# Substitutions in a minibinder against Cas2

The target was the CRISPR-associated endoribonuclease Cas2 from Actinomycetota.

Target sequence: MRTRYLLCYDVRDASRLRRTAKVAETWGYRLQYSIFICDLSAMERAWLERSLREVLDLGADYAVLVDLGPPGRSSAGRITWVSGSARLPAPGEATVV

Starting binder: MEELLKLLKEELEKDKNYTAVITLQAAIVFVENGEVRSPKAIKALSEFLELVKKIREEFGDKVTDEENKKIGKAFMRFLKEIPNQ

This is the structural model for those sequences.
Amino acid sequence: MRTRYLLCYDVRDASRLRRTAKVAETWGYRLQYSIFICDLSAMERAWLERSLREVLDLGADYAVLVDLGPPGRSSAGRITWVSGSARLPAPGEATVV
Amino acid sequence: MEELLKLLKEELEKDKNYTAVITLQAAIVFVENGEVRSPKAIKALSEFLELVKKIREEFGDKVTDEENKKIGKAFMRFLKEIPNQ
Repeated sequence: MRTRYLLCYDVRDASRLRRTAKVAETWGYRLQYSIFICDLSAMERAWLERSLREVLDLGADYAVLVDLGPPGRSSAGRITWVSGSARLPAPGEATVV
Repeated sequence: MEELLKLLKEELEKDKNYTAVITLQAAIVFVENGEVRSPKAIKALSEFLELVKKIREEFGDKVTDEENKKIGKAFMRFLKEIPNQ
């Protein structure tokens, strides 16, 4: 089962921006600038998140996945920050992205 | 916030421009998940919505890539306010 996600990122370094765009293009289509539509299974989402972590500077760049699927009973987790200070894990929390 | 969410949903129902539809859907997700809290984030979201409405009203089915770039930029300005709350 695939779910539609919006991938949005803000990467200021030209090399990282280029590499981030290549990752995004592997998994989805550009809507505008650094905004991509990605139709992903849970496993494909996990691979995208890992691939982004490999090219992003997690302390400097912003990246977020937004679940655009219809509202379900789960009201949490529709917004996943891959990078950005707002998504730093708490002490002892397993790394999610 | 209830009124802004209502307005976002009303625009989503009217708009046929794919860029607008997708970014409106994402904005609604942020609002429904309680992620839009600061005055700066609310202002940026309001500006995004007003731009989307203006472009639909002015261009209808003739929205160009130039206008869609403006929509994307306004959405990213809104999005960047979320981590800064």

Every structure and every effect on binding described here came from computational prediction, and none was measured.

## Round 1: L79V/P83K

Both substitutions lay in the binder's fourth helix, where L79 rested against target C8, V64 and W81, and P83 against target Y62 and W81. Judged against the starting design, L79V/P83K conferred improved predicted binding and became the running best.

V79 and K83 both met target Y62 and W81, while binder K80 lost its salt bridge to target D10. The helix may have settled more comfortably against the two aromatic rings, though neither substitution could be credited alone.

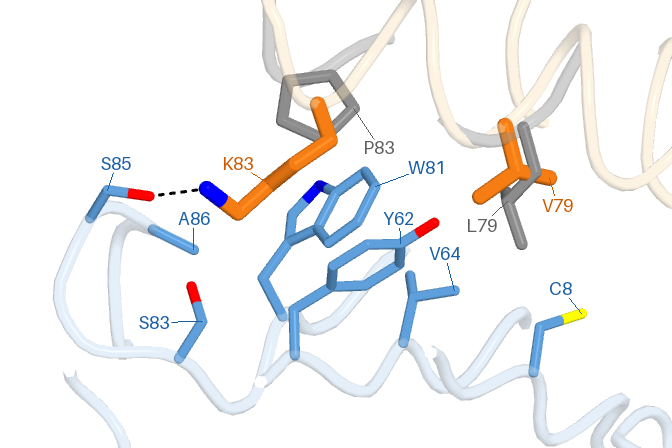
L79V/P83K near target C8, Y62, V64 and W81, with old side chains in gray, new ones in orange and target residues in blue. The close-ups each come from a single predicted structure, whose polar contacts are dashed; the description keeps to bonds found in a majority of the models.

## Round 2: A26Y

A26, in the binder's second helix, sat against target V66. Checked in silico, A26Y looked like a severe downgrade and was dropped.

The binder could no longer be placed reliably on the target. Probably a tyrosine ring could not fit where a methyl group had sufficed.

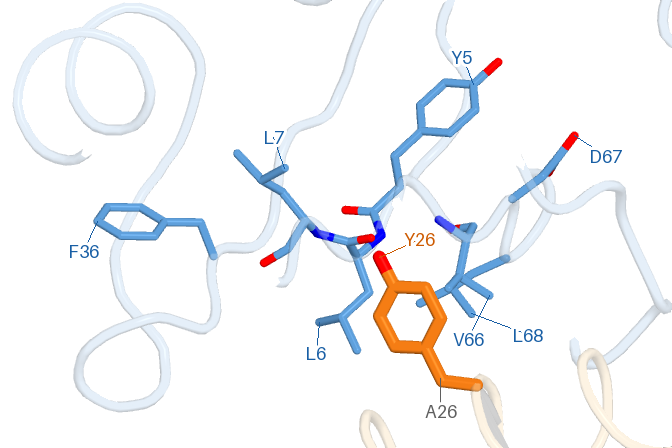
A26Y overlaid on the earlier design's pose, near target L6, V66 and L68.

## Round 3: V29L

Binder V29, a turn further along, touched target V66, G77 and I79. In the presence of V29L, predicted binding appeared enhanced, and the substitution was carried forward.

Leucine kept target V66 and reached L68 and R78. Binder N33 gained a hydrogen bond to the target's S75 backbone and binder E35 one to target W81, although binder T19 left target L31. The extra carbon seemed to fill this largely hydrophobic patch better, perhaps positioning the polar neighbours as well.

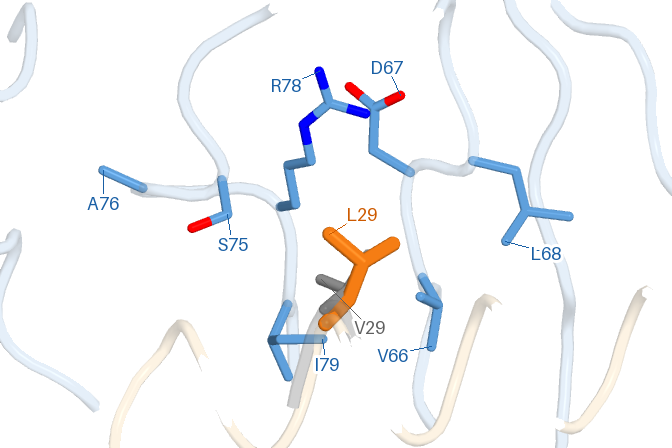
V29L among target V66, L68, S75, R78 and I79.

## Round 4: L29W/E35V

Binder L29 lay against target V66, L68 and R78, while E35, in a binder loop, touched target I79 and hydrogen-bonded to W81. When it came to L29W/E35V, modelled binding got much worse, and the running best stood.

No trustworthy arrangement of the complex emerged. Tryptophan may have been too bulky, and valine could not replace the glutamate's hydrogen bond.

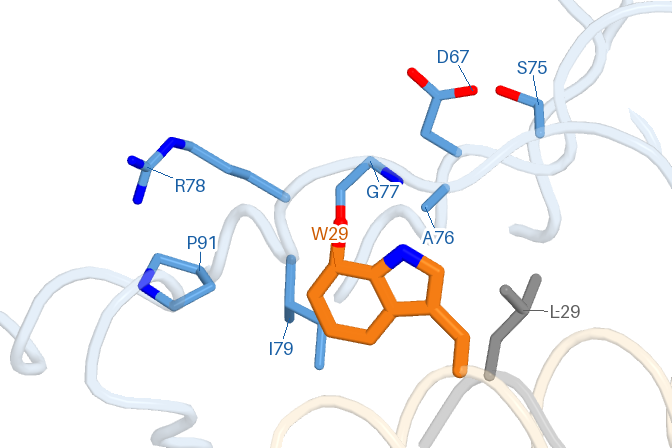
L29W with target D67, S75, R78 and I79.

## Round 5: L29Y/V79L

This round changed the same leucine and returned binder V79, which touched target Y62 and W81, to its original identity. The L29Y/V79L variant was predicted to bind far worse and was discarded.

The new tyrosine touched only target V66, the restored leucine moved to target C8, and binder N33 lost its bond to target S75. The ring plausibly displaced the second helix, but the reversion may also have hurt.

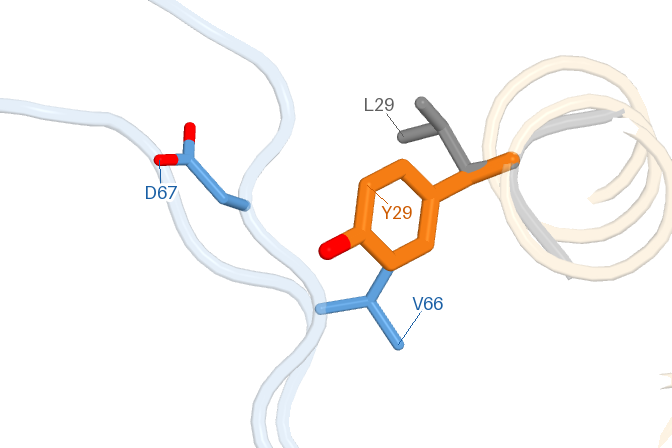
L29Y beside target V66 and D67, with the old binder superposed on the new pose.

## Round 6: N33D/N68H

In the binder's second helix, N33 hydrogen-bonded to the target backbone at S75 and G77; in the fourth, N68 only grazed target Q32. Against the running best, N33D/N68H conferred greatly diminished predicted binding and was not kept.

D33 retained a contact with target I79 but neither hydrogen bond, and binder E35 lost its hold too. H68 remained marginal. Aspartate lacks asparagine's side-chain donor, making it the likelier cause.

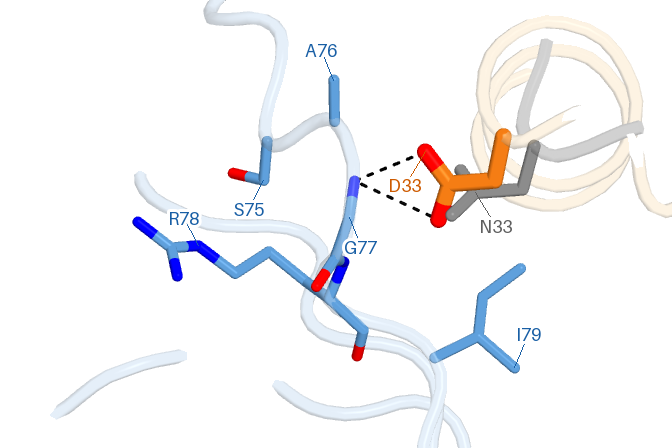
N33D beside the target stretch from S75 to I79.

## Round 7: A26N/K83V

Binder A26 now lightly brushed target L6, V66 and L68, and binder K83 lay on target Y62 and W81. In silico, A26N/K83V looked like a major downgrade and was set aside.

The placement was too uncertain to read contacts from. A larger, polar residue at position 26 may have suited its hydrophobic surroundings poorly, though the valine's share was unknown.

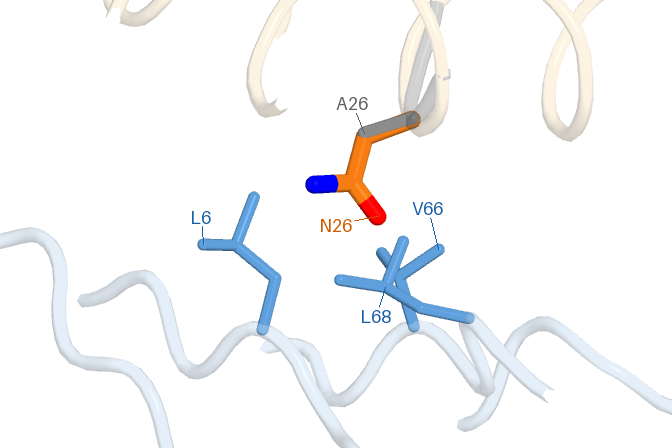
A26N superposed on the earlier design's pose, with target L6, V66 and L68.

## Round 8: L29P/K83E

These substitutions replaced the binder's leucine on target V66, L68 and R78 and its lysine on target Y62 and W81. With L29P/K83E present, computed binding appeared sharply diminished, and neither was retained.

The prediction gave no dependable binding mode. Proline, lacking a backbone NH, probably distorted the second helix, and the charge reversal could have added to the cost.

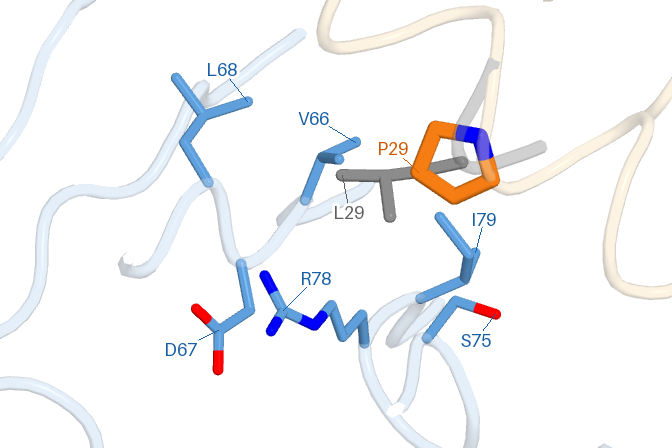
L29P laid over the earlier design's pose, near target V66, L68 and R78.

## Round 9: L29F/M76K

Binder L29, still on target V66, L68 and R78, changed together with fourth-helix M76, which contacted target C8 and I35. With L29F/M76K, predicted binding got far worse, leaving the running best unchanged.

Again the complex was poorly defined. Lysine would have brought a charge onto a nonpolar patch, and phenylalanine may have crowded position 29, as suspected for the other aromatics.

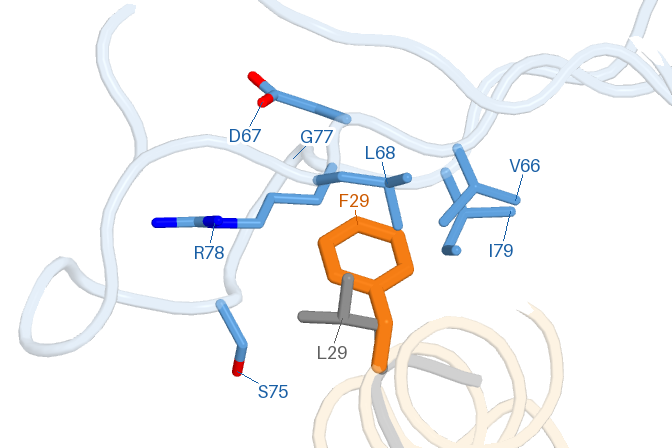
L29F placed in the earlier design's pose, with target V66, L68, R78 and I79.

## Round 10: Y18A/K69R

Y18, in the binder's second helix, hydrogen-bonded to target R4 and Y29 and leaned on L31. Binder K69, in the fourth, lay along target Y33. For the Y18A/K69R variant, the modelled interface bound worse, and the pair was dropped.

A18 made no persistent contact, R69 merely skimmed target Q32, and binder N33 lost its bond to target S75. Removing the tyrosine's ring and hydroxyl likely mattered, as may leaving target Y33.

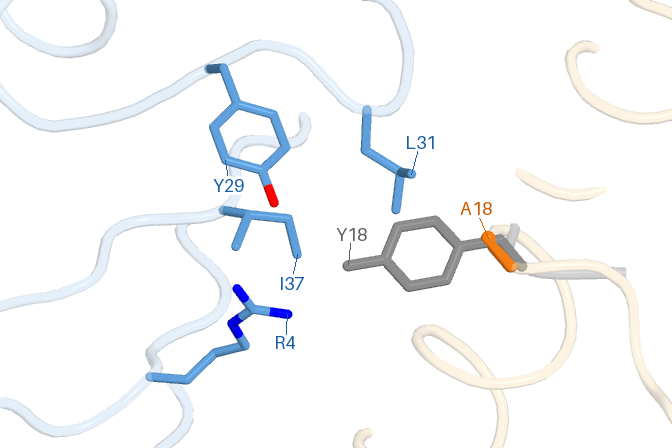
Y18A with target R4, Y29, L31 and I37.

## Round 11: I82V

Binder I82, late in the fourth helix, touched target W81. Judged against the running best, I82V conferred essentially no change in predicted binding, and isoleucine stayed.

Valine still reached the tryptophan, suggesting that the missing carbon had contributed little.

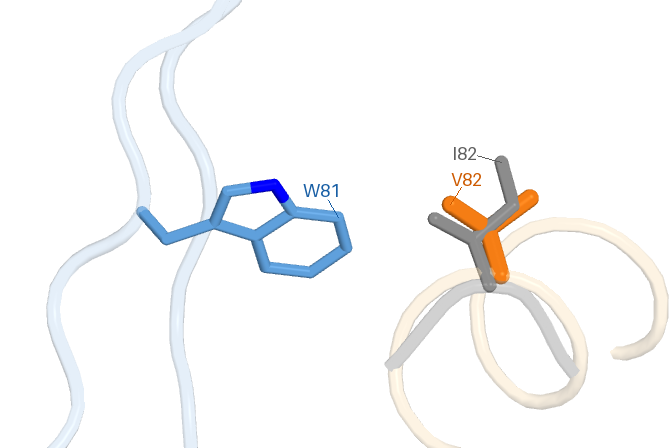
I82V beside target W81.

## Round 12: K69Y/K83Q

Two binder lysines changed: K69, on target Y33, and K83, on target Y62 and W81. Checked computationally, K69Y/K83Q looked like a steep downgrade and was discarded.

Both new residues kept the same partners, so the contacts did not explain the result.

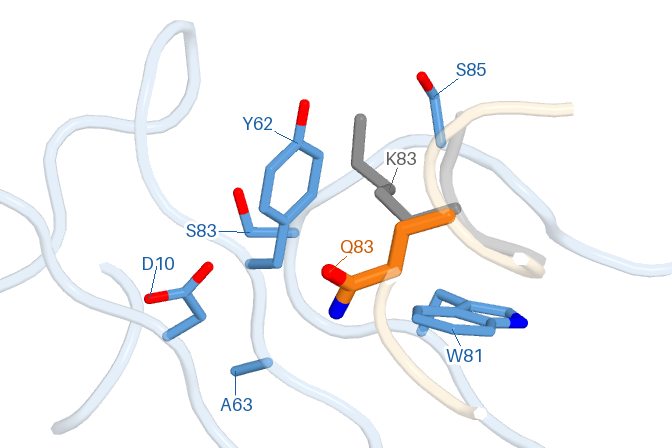
K83Q near target D10, Y62 and W81.

## Round 13: E35F/K83V

Binder E35 touched target I79 and hydrogen-bonded to W81, while binder K83 met that tryptophan and target Y62. In the presence of E35F/K83V, predicted binding appeared much diminished, and the running best held.

F35 reached target I79, L88 and P89 without the hydrogen bond, and V83 kept both aromatic partners. Binder L29 slipped off target L68 and R78, and binder N33 lost its bond to target S75. The added hydrophobic contact may have come at the expense of the second helix's fit.

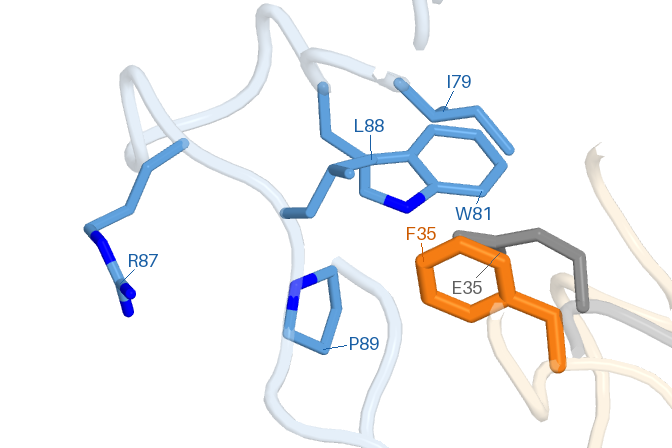
E35F among target I79, W81, L88 and P89.

## Round 14: E35R/K69E

Two binder charges were reversed, at E35 on target I79 and W81 and at K69 on target Y33. When it came to E35R/K69E, computed binding got much worse, and neither was kept.

R35 scarcely reached the old partners, E69 only brushed target Q32, and binder L29, F30 and N33 each lost a contact. Arginine cannot accept a hydrogen bond as glutamate does, which may account for part of the drop.

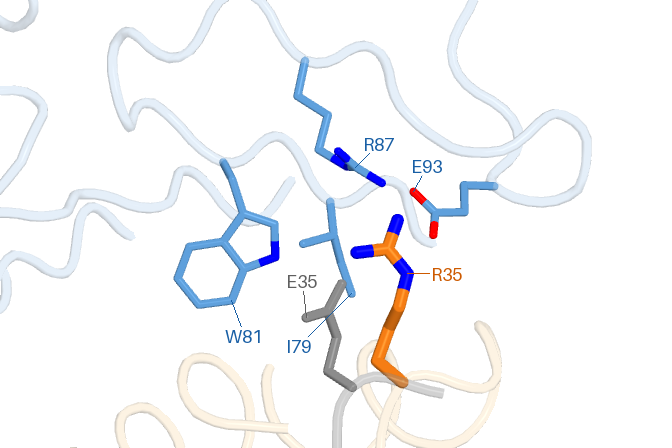
E35R with target I79, W81, R87 and E93.

## Round 15: I22S/K83Y

I22, in the binder's second helix, nestled among target L6, L31, I37 and L68; binder K83 lay on target Y62 and W81. The I22S/K83Y variant was predicted to bind about the same and was not adopted.

Serine made only glancing contacts, whereas Y83 kept both aromatic partners. Binder A26 gained target V66 and binder F75 gained target C8, while some other contacts lapsed. Gains may have offset losses, or I22 mattered less than its position suggested.

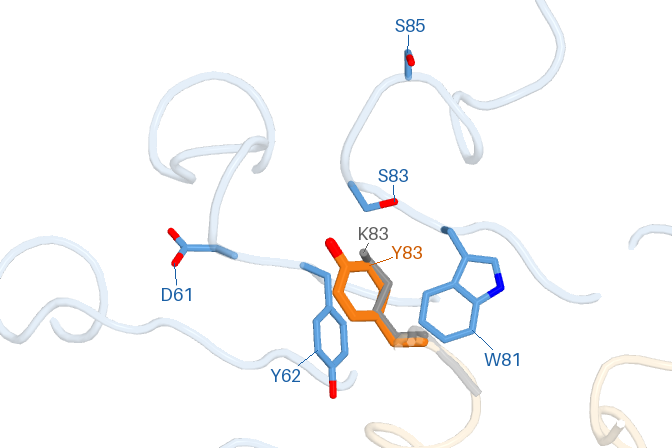
K83Y near target D61, Y62 and W81.

## Round 16: F30L

F30, in the binder's second helix, spanned target strand residues V64, V66, I79 and W81. Relative to the running best, F30L conferred greatly diminished predicted binding, so phenylalanine stayed.

Leucine reached only target I79, and binder L29 and N33 lost their contact with target R78 and hydrogen bond to S75, respectively. Hydrophobicity alone was apparently insufficient; the broad ring seemed necessary to bridge the strands.

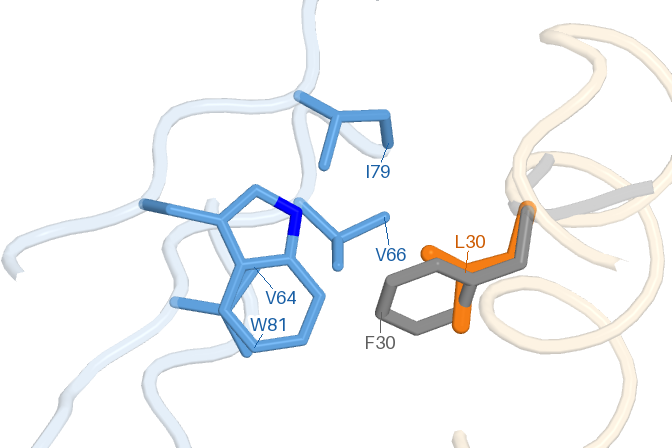
F30L with target V64, V66, I79 and W81.

## Round 17: Y18M/I82L

Binder Y18 bonded to target R4 and Y29 and touched L31, and binder I82 rested on target W81. Checked in silico, Y18M/I82L looked like a downgrade and was dropped.

M18 touched target Y29 without either hydrogen bond, L82 kept the tryptophan, and binder N33 lost its bond to target S75. Together with round 10, this pointed toward the missing tyrosine, although neither round isolated it.

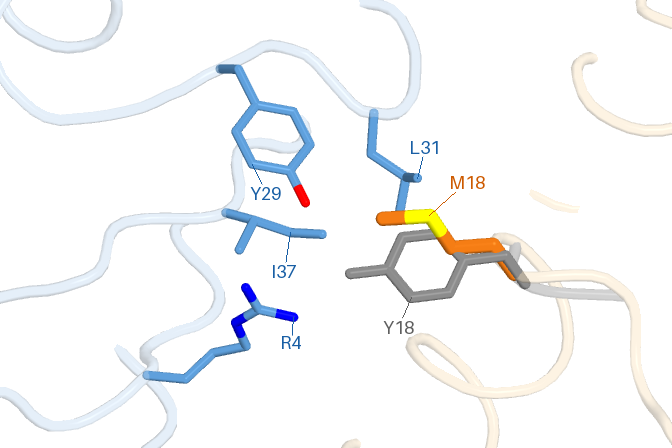
Y18M near target R4, Y29, L31 and I37.

## Round 18: T23L/K69Q

T23, in the binder's second helix, had no consistent target contact, and binder K69 lay along target Y33. With T23L/K69Q present, predicted binding appeared enhanced, and this became the running best.

L23 reached target L6, L31 and I35, while binder I22 gave up L6. Q69 stayed on target Y33 and added a hydrogen bond to it. Binder K73 also met Y33, and binder T19 regained target L31. Filling a hydrophobic gap and adding a polar bond could each have helped.

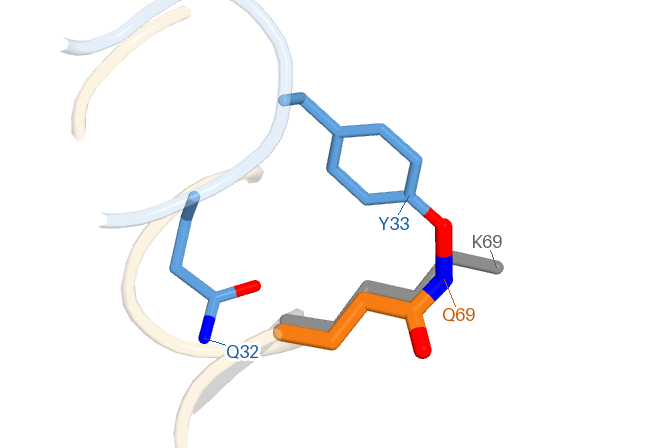
K69Q beside target Q32 and Y33.

## The design with T23L/V29L/K69Q/L79V/P83K

The best design overall combined the substitutions of rounds 1, 3 and 18. It was predicted to bind far better than the start, with a confidently modelled interface.

Final binder: MEELLKLLKEELEKDKNYTAVILLQAAILFVENGEVRSPKAIKALSEFLELVKKIREEFGDKVTDEENQKIGKAFMRFVKEIKNQ

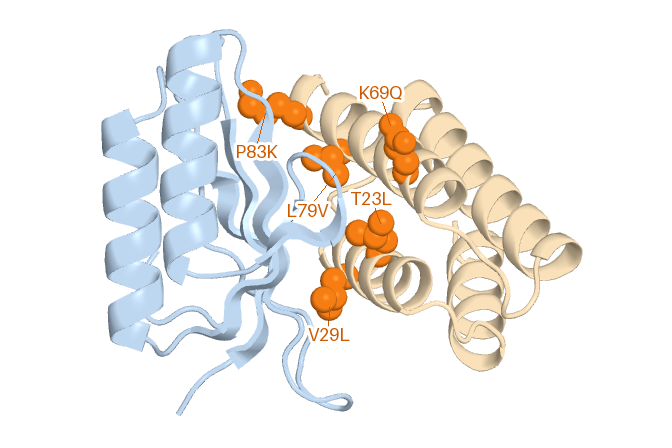
The whole final complex, with the target pale blue, the binder pale orange and side chains differing from the start as orange spheres.

The predictions favored a second helix that fitted hydrophobic side chains closely to the target's strands. Binder F30, L29 and a small A26 had the clearest support, each from a single substitution, while L23 arrived in a successful pair. Around this core they favored hydrogen-bonding binder residues: Y18 for target R4 and Y29, N33 for the target backbone at S75 and G77, E35 for target W81, and Q69 for target Y33. The N33 bond to S75 vanished in many poorer variants and may have marked a well-seated helix.

In the binder's fourth helix, the favored arrangement put nonpolar M76 on target C8 and I35, and binder V79 and K83 on target Y62 and W81. Valine was tolerated at binder position 82, as was I22S/K83Y as a pair.

The predictions argued against bulk at binder position 26 and against removing the ring at 30. On the weaker evidence of paired substitutions, they also disfavored aromatics or proline at 29, a lysine at 76, and losing the hydrogen-bonding groups at 18, 33 and 35.